User: The target is a bacterial RelE/StbE family mRNA interferase toxin: MIYSVKFTHQAEEDIVRLDKPIAQHVSNKIDWLSQSIEYITPFPFGDKYKGKYKLRVGDWRVIYSFEHTTQIITVYAVRHRSEVYKI

The starting binder is a nanobody: QVQLQESGGGVVGPGGSLRLACAFSGRTFSDYEFAWFRQTPGEERDFVAAIDDTGRYTSYGDFVEGRFTITRDNAKNTVNLQMNFLKPEDTADYYCAAETEATGGARNAYWGQGTQVTVSS

Predicted complex (target, then binder):
């Protein structure tokens, strides 16, 4: 099953600010996530992102949630690991 | 196949210390980020601490208040949680979790079975 992907305004801004090769790598992994979400164990992370999960993409982390009943993944942010860990 | 095994839990008085260990095997340890979570019955898991694959970056839950330290030892393929100044509120099952970047069809995340920490007066 392939989930639909929605982006918050913040997530869109985050992706636009990435260097083009990084943005492509992030986009490819989000596509992978949309095809794989039913078969993986989502990884929760940190107090700042309570109720959300992270997807590791190189030095970057995609912050997302998902809903099985609507089959929607919502991407909230794309942040560098140094920002994710220090908070 | 990836395996995570926690150890080092036990019973300790308030203000005491425990050192938890998470032994990792089955894949390349240095490819993984690690985290500790804790859970009390009837509640969701709370974030305790995390360490990235290089060991350079760490993060802690707000309740930790500088009392715990996460480390990794690449020579022993272990992650440790040093817990100092323990409080009754720290009583929980403590779980180790590991994540790497997904490549193809392999699982990217794993959880251990947990180790119980009990802080009693």
């Amino acid at each position: 099953m392939i989930y639909s992907v929605k982006f918050t305004h913040q997530a869109e801004e985050d992706i636009v600010r990435l260097d083009k090769p990084i943005a492509q790598h992030v986009s490819n992994k989000i596509d992978w996530l949309s095809q794989s979400i039913e078969y993986i164990t989502p990884f929760p992370f940190g107090d700042k992102y309570k109720g959300k999960y992270k997807l590791r993409v190189g030095d970057w982390r995609v912050i997302y949630s998902f809903e099985h009943t609507t089959q929607i993944i919502t991407v909230y942010a794309v942040r560098h690991r140094s920002e994710v860990y220090k908070i | 196949q990836v395996q995570l095994q926690e150890s080092g839990g036990g019973v300790v008085g308030p203000g005491g210390s425990l050192r938890l260990a998470c032994a990792f095997s089955g894949r390349t340890f240095s490819d993984y980020e690690f985290a500790w979570f804790r859970q009390t019955p009837g509640e969701e898991r709370d974030f305790v601490a995390a360490i990235d694959d290089t060991g350079r970056y760490t993060s802690y839950g707000d309740f930790v208040e500088g009392r715990f330290t996460i480390t990794r030892d690449n020579a022993k393929n272990t992650v440790n949680l040093q817990m100092n100044f323990l409080k009754p509120e720290d009583t929980a099952d403590y779980y180790c979790a590991a994540e790497t970047e997904a490549t193809g069809g392999a699982r990217n995340a794993y959880w251990g079975q947990g180790t119980q920490v009990t802080v009693s007066s």

Where do they meet?

Model: With each chain numbered sequentially, the site includes the target's basic K29, K54, R56, R61 and R81 and its aromatic W32, F43 and Y85. Every effect described here comes from a prediction of the interface, so structures and outcomes alike are computed, not measured.

User: What does the nanobody mutant T58H/S59A/N108Q do?

Model: The predicted effect is negative. In CDR2, H58 gains a backbone hydrogen bond with target K86, while A59 loses most of serine's contact with target Y85. In CDR3, Q108 reaches further than asparagine, meeting target I40, L55 and the K54 backbone. Binder D53 also stops resting against target R56. The lost packing may outweigh the additions.

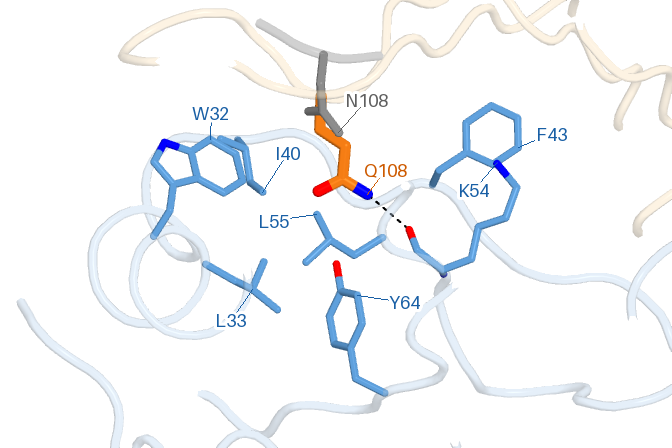
N108Q near target I40, K54 and L55, with the old side chain gray, the new one orange and target residues blue. Here and below, any dashes link polar atoms that lie close in one sampled model; the text counts only contacts that most of the models share.

User: What about Y57F/E101G/R107P?

Model: Computed binding goes down, and no reliable pose emerges. Originally, Y57 in CDR2 lies against target R81, S82 and Y85. In CDR3, E101 forms a salt bridge with target K29, and R107 grazes target T41. Losing the glutamate is a plausible cause, though this mutant does not isolate it.

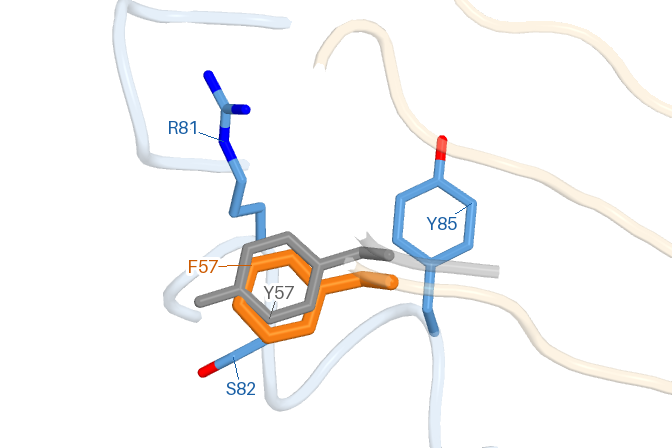
Y57F beside target R81, S82 and Y85.

User: And E101V alone?

Model: It brings a large predicted loss. Besides pairing with target K29, the glutamate hydrogen-bonds to target H25 and the G58 backbone, and lies against R56 and V57. The mutant cannot be placed confidently, probably because valine's short, nonpolar side chain supplies none of those polar bonds.

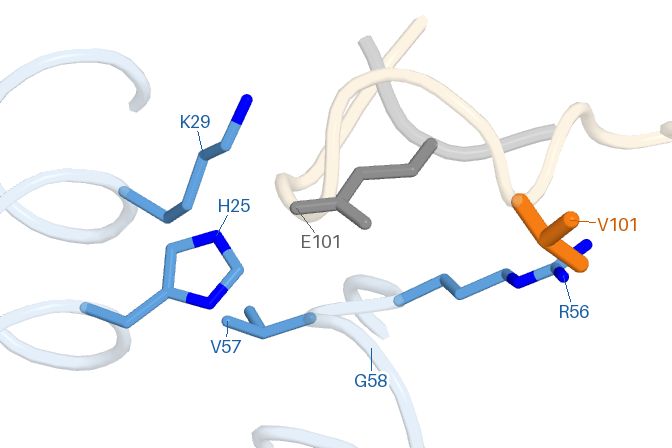
E101V laid onto the earlier pose, near target H25, K29 and G58.

User: How does A35N/I51R/D52W fare?

Model: It is predicted to diminish binding sharply. A35 in CDR1 normally touches target F43. In CDR2, I51 skims target Y85 and D52 pairs with target R81. Crowding or the lost charge pair could be responsible, but the new contacts are too uncertain to tell.

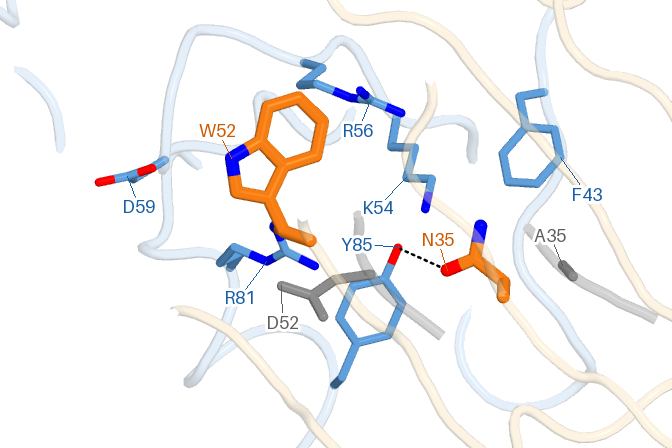
D52W and A35N with target F43, R81 and Y85.

User: What happens with Y57R/E99P?

Model: Computed binding falls steeply, leaving no dependable pose. E99 in CDR3 loses the carboxylate that pairs with target K54, and proline may distort the loop. Arginine at binder position 57 would also put a positive charge near target R81. Either could contribute.

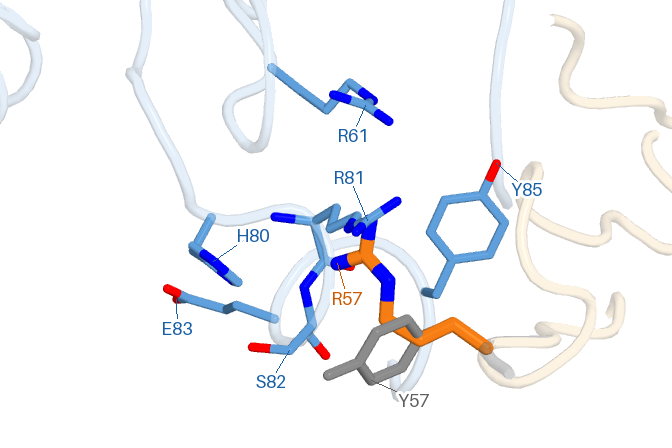
Y57R laid onto the earlier pose, near target R81, S82 and Y85.

User: What does E33S do?

Model: The predicted effect is strongly negative. E33 in CDR1 forms salt bridges with target K54 and R61 and a hydrogen bond with Y85. Serine is short and neutral, and the mutant finds no convincing fit, suggesting that the acid anchors the loop.

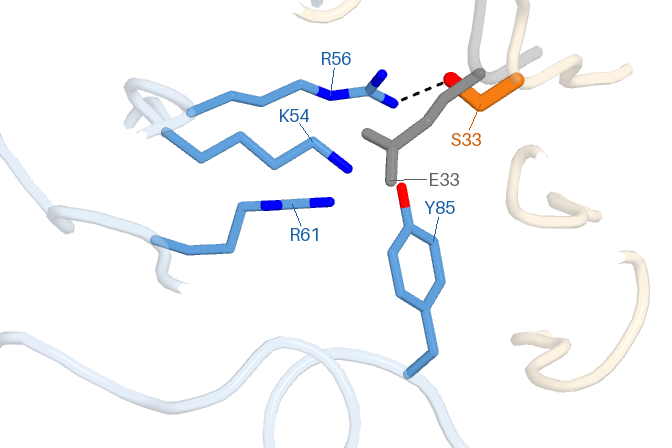
E33S among target K54, R56, R61 and Y85.

User: And D53W/E99L/N108I?

Model: This gives a large predicted loss, with the binder's placement unresolved. Hydrophobic side chains replace CDR2's D53, which pairs with target R56 and R81, and E99, which pairs with target K54. N108 originally only brushes target I40 and T41. No single replacement can be blamed.

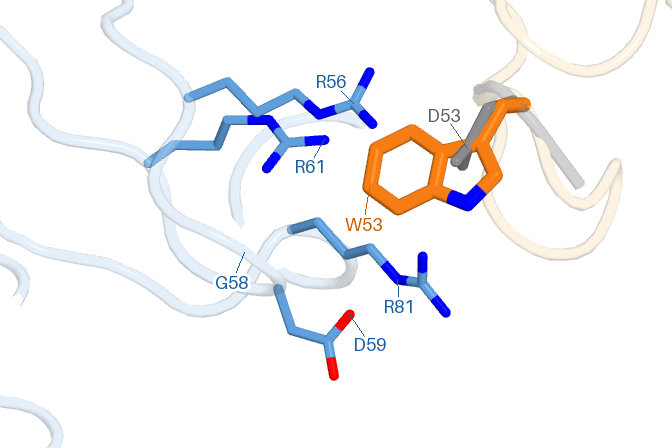
D53W near target R56, R61 and R81.

User: How about A50M/I51F/E99Q?

Model: Computed binding drops greatly, and the pose is uncertain. A50 in CDR2 sits against target F45 and Y85, so enlarging it and its neighbor may cause crowding. Glutamine keeps E99's shape but lacks the charge that attracts target K54, another possible cause.

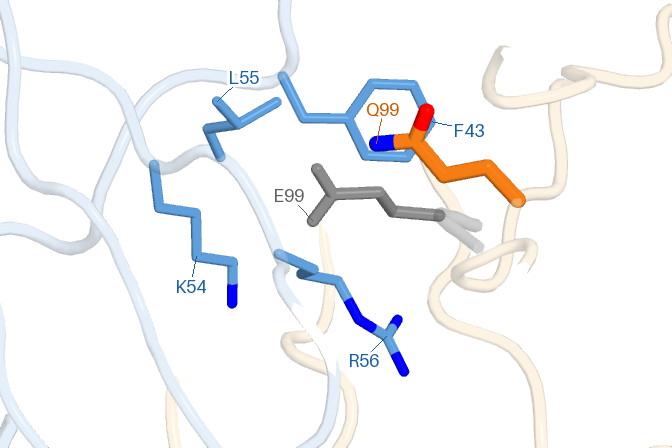
E99Q beside target F43, K54 and R56.

User: What comes of E101T/G104Y?

Model: It is predicted to diminish binding severely, with no trustworthy arrangement. Threonine, like valine, cannot replace the salt bridge to target K29. G104 in CDR3 hydrogen-bonds through its backbone to target W32, and tyrosine might disturb that geometry.

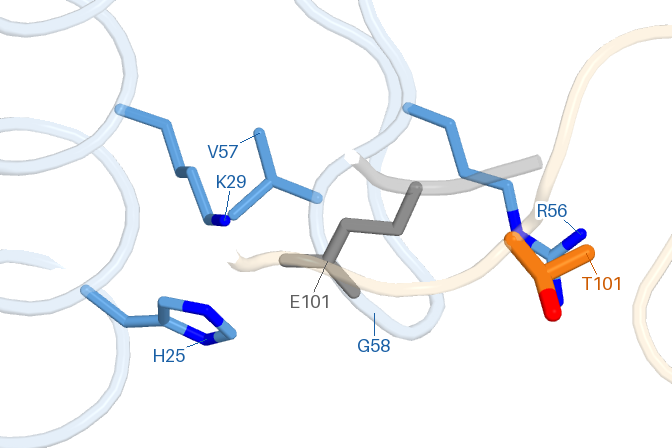
E101T laid onto the earlier pose, near target H25, K29 and G58.

User: And T100V/A102P/R107D?

Model: The predicted effect is positive, making this CDR3 mutant the best design so far and the base for what follows. P102 keeps alanine's backbone hydrogen bond to target K29 and its contact with W32, and also reaches target L55. V100 and D107 remain marginal, near target R56 and T41 respectively. Proline may fill space and stiffen the loop, but its contribution is not isolated.

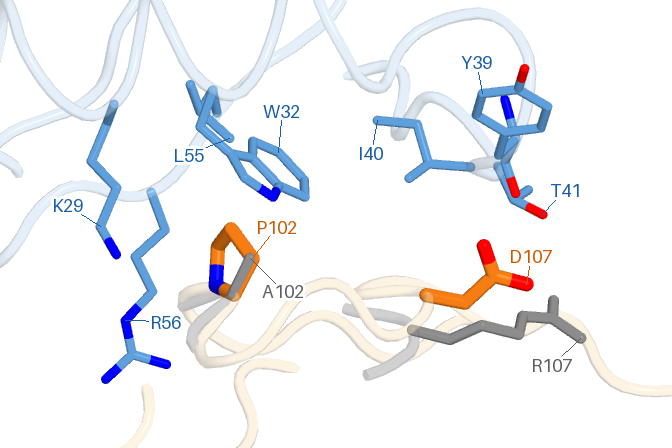
A102P and R107D with target K29, W32, T41 and L55.

User: What does E33W do on that base?

Model: Computed binding goes down a long way. Tryptophan still touches target Y85 but loses the salt bridges to K54 and R61. The binder shifts, also breaking the links of D52 and Y57 to target R81 and the salt bridge from D53 to target R56. A bulky neutral ring seems poorly suited to this basic patch.

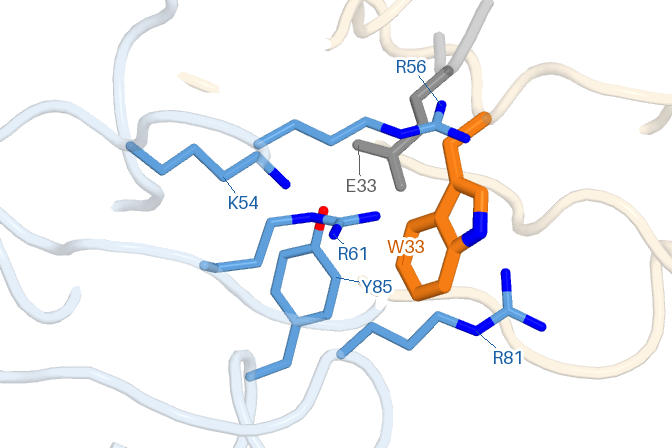
E33W among target K54, R61 and Y85.

User: And T58F?

Model: Predicted binding is essentially unchanged, so T58 stays. Threonine grazes target Y85, whereas F58 makes a backbone-to-backbone hydrogen bond with target K86. H58 makes that bond too, and it appears to add little.

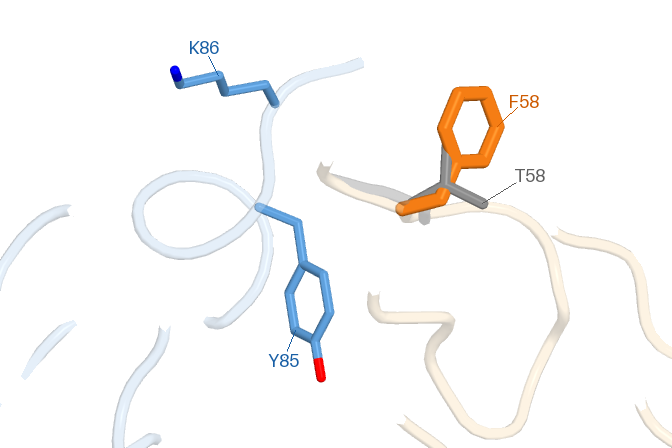
T58F beside target Y85 and K86.

User: What about A35E/D107Y?

Model: The result is a predicted loss. E35 keeps alanine's contact with target F43 and adds a salt bridge to K54, while Y107 settles against target W32 and I40, where aspartate hardly engages. These added contacts do not explain the outcome.

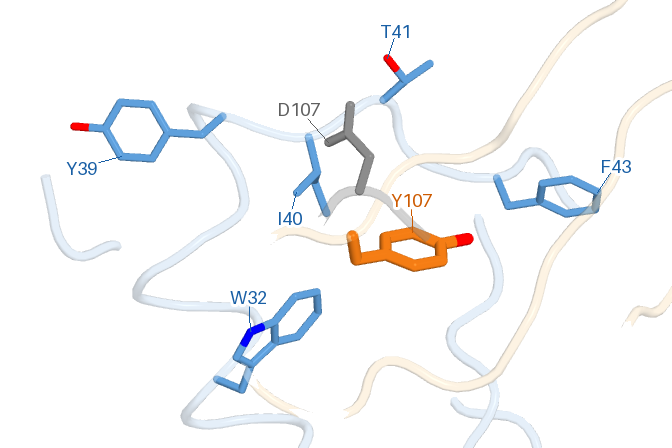
D107Y near target W32, I40 and T41.

User: How does D53G/Y57S fare?

Model: The predicted effect is strongly negative, and no clear pose remains. Shrinking both CDR2 residues removes the side chains that meet target R56, R81, S82 and Y85. Losing so much surface together may be the problem.

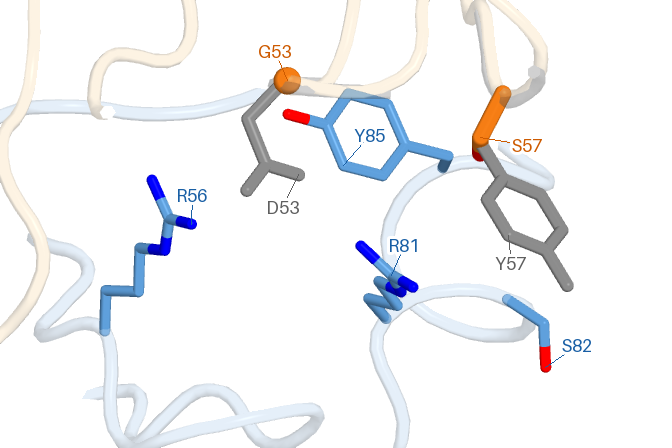
Y57S and D53G laid onto the earlier pose, near target R56, R81 and Y85.

User: What does E33D do?

Model: It is predicted to boost binding and joins the best design so far. Aspartate keeps the salt bridges to target K54 and R61 and adds one to R56. It no longer lies against target Y85 but retains the hydrogen bond. Given the serine and tryptophan results, charge seems to matter here, and the shorter acid may position it better.

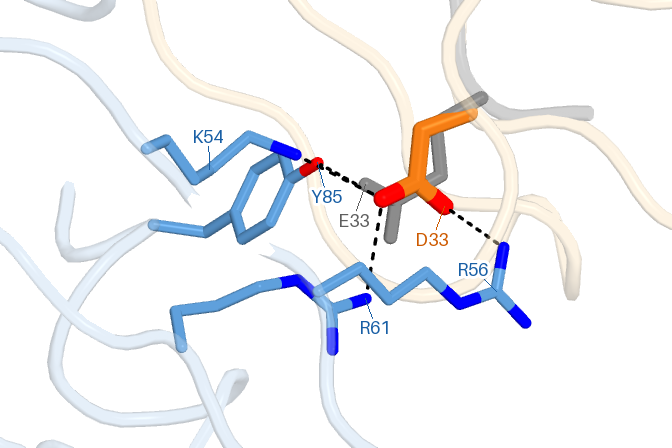
E33D among target K54, R56, R61 and Y85.

User: And D53Y/G105D?

Model: This brings a large predicted gain, and both replacements are kept. Y53 trades aspartate's salt bridges for packing against target R81, a favorable kind of contact between an aromatic ring and arginine. In CDR3, G105 grazes target W32, while D105 has no steady partner.

The pose also shifts. Binder D31 gains a backbone hydrogen bond to target R81, and framework F37 and F47 meet target T41 and P44 respectively, while binder D33 loses its links to target R56 and Y85. The gain may reflect this rearrangement and cannot be credited to either replacement alone.

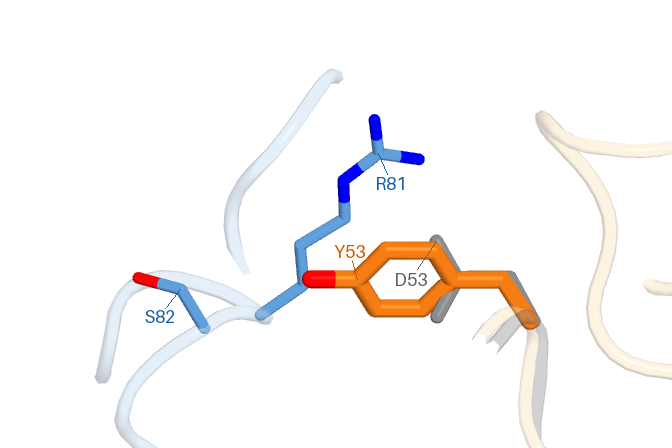
D53Y near target R81 and S82, with the old binder laid onto the new pose.

User: Which design is best overall?

Model: The one carrying E33D/D53Y/T100V/A102P/G105D/R107D, with a confidently modelled interface and far better predicted binding than the start: QVQLQESGGGVVGPGGSLRLACAFSGRTFSDYDFAWFRQTPGEERDFVAAIDYTGRYTSYGDFVEGRFTITRDNAKNTVNLQMNFLKPEDTADYYCAAEVEPTGDADNAYWGQGTQVTVSS

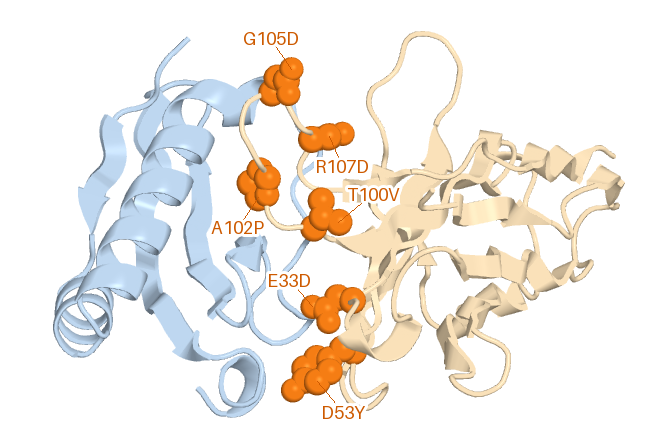
The final complex, with the target pale blue, the binder pale orange and side chains that differ from the start as orange spheres.

User: What does this target want from a binder?

Model: The predictions favor well-placed acids facing its basic residues. Single replacements support aspartate at binder position 33, against target K54 and R61, and glutamate at 101, against target H25 and K29. E99, facing target K54, also looks worth keeping, though that evidence comes from combined replacements.

Around these, the favored design packs Y53 against target R81, D52 and Y57 against target Y85, P102 against target W32 and L55, and small A35 and A109 against target F43, although none is tested alone. The predictions disfavor neutral residues at 33 or 101 and, less certainly, neutralizing 99, enlarging 35 or 50 to 52, or shrinking 53 and 57 together.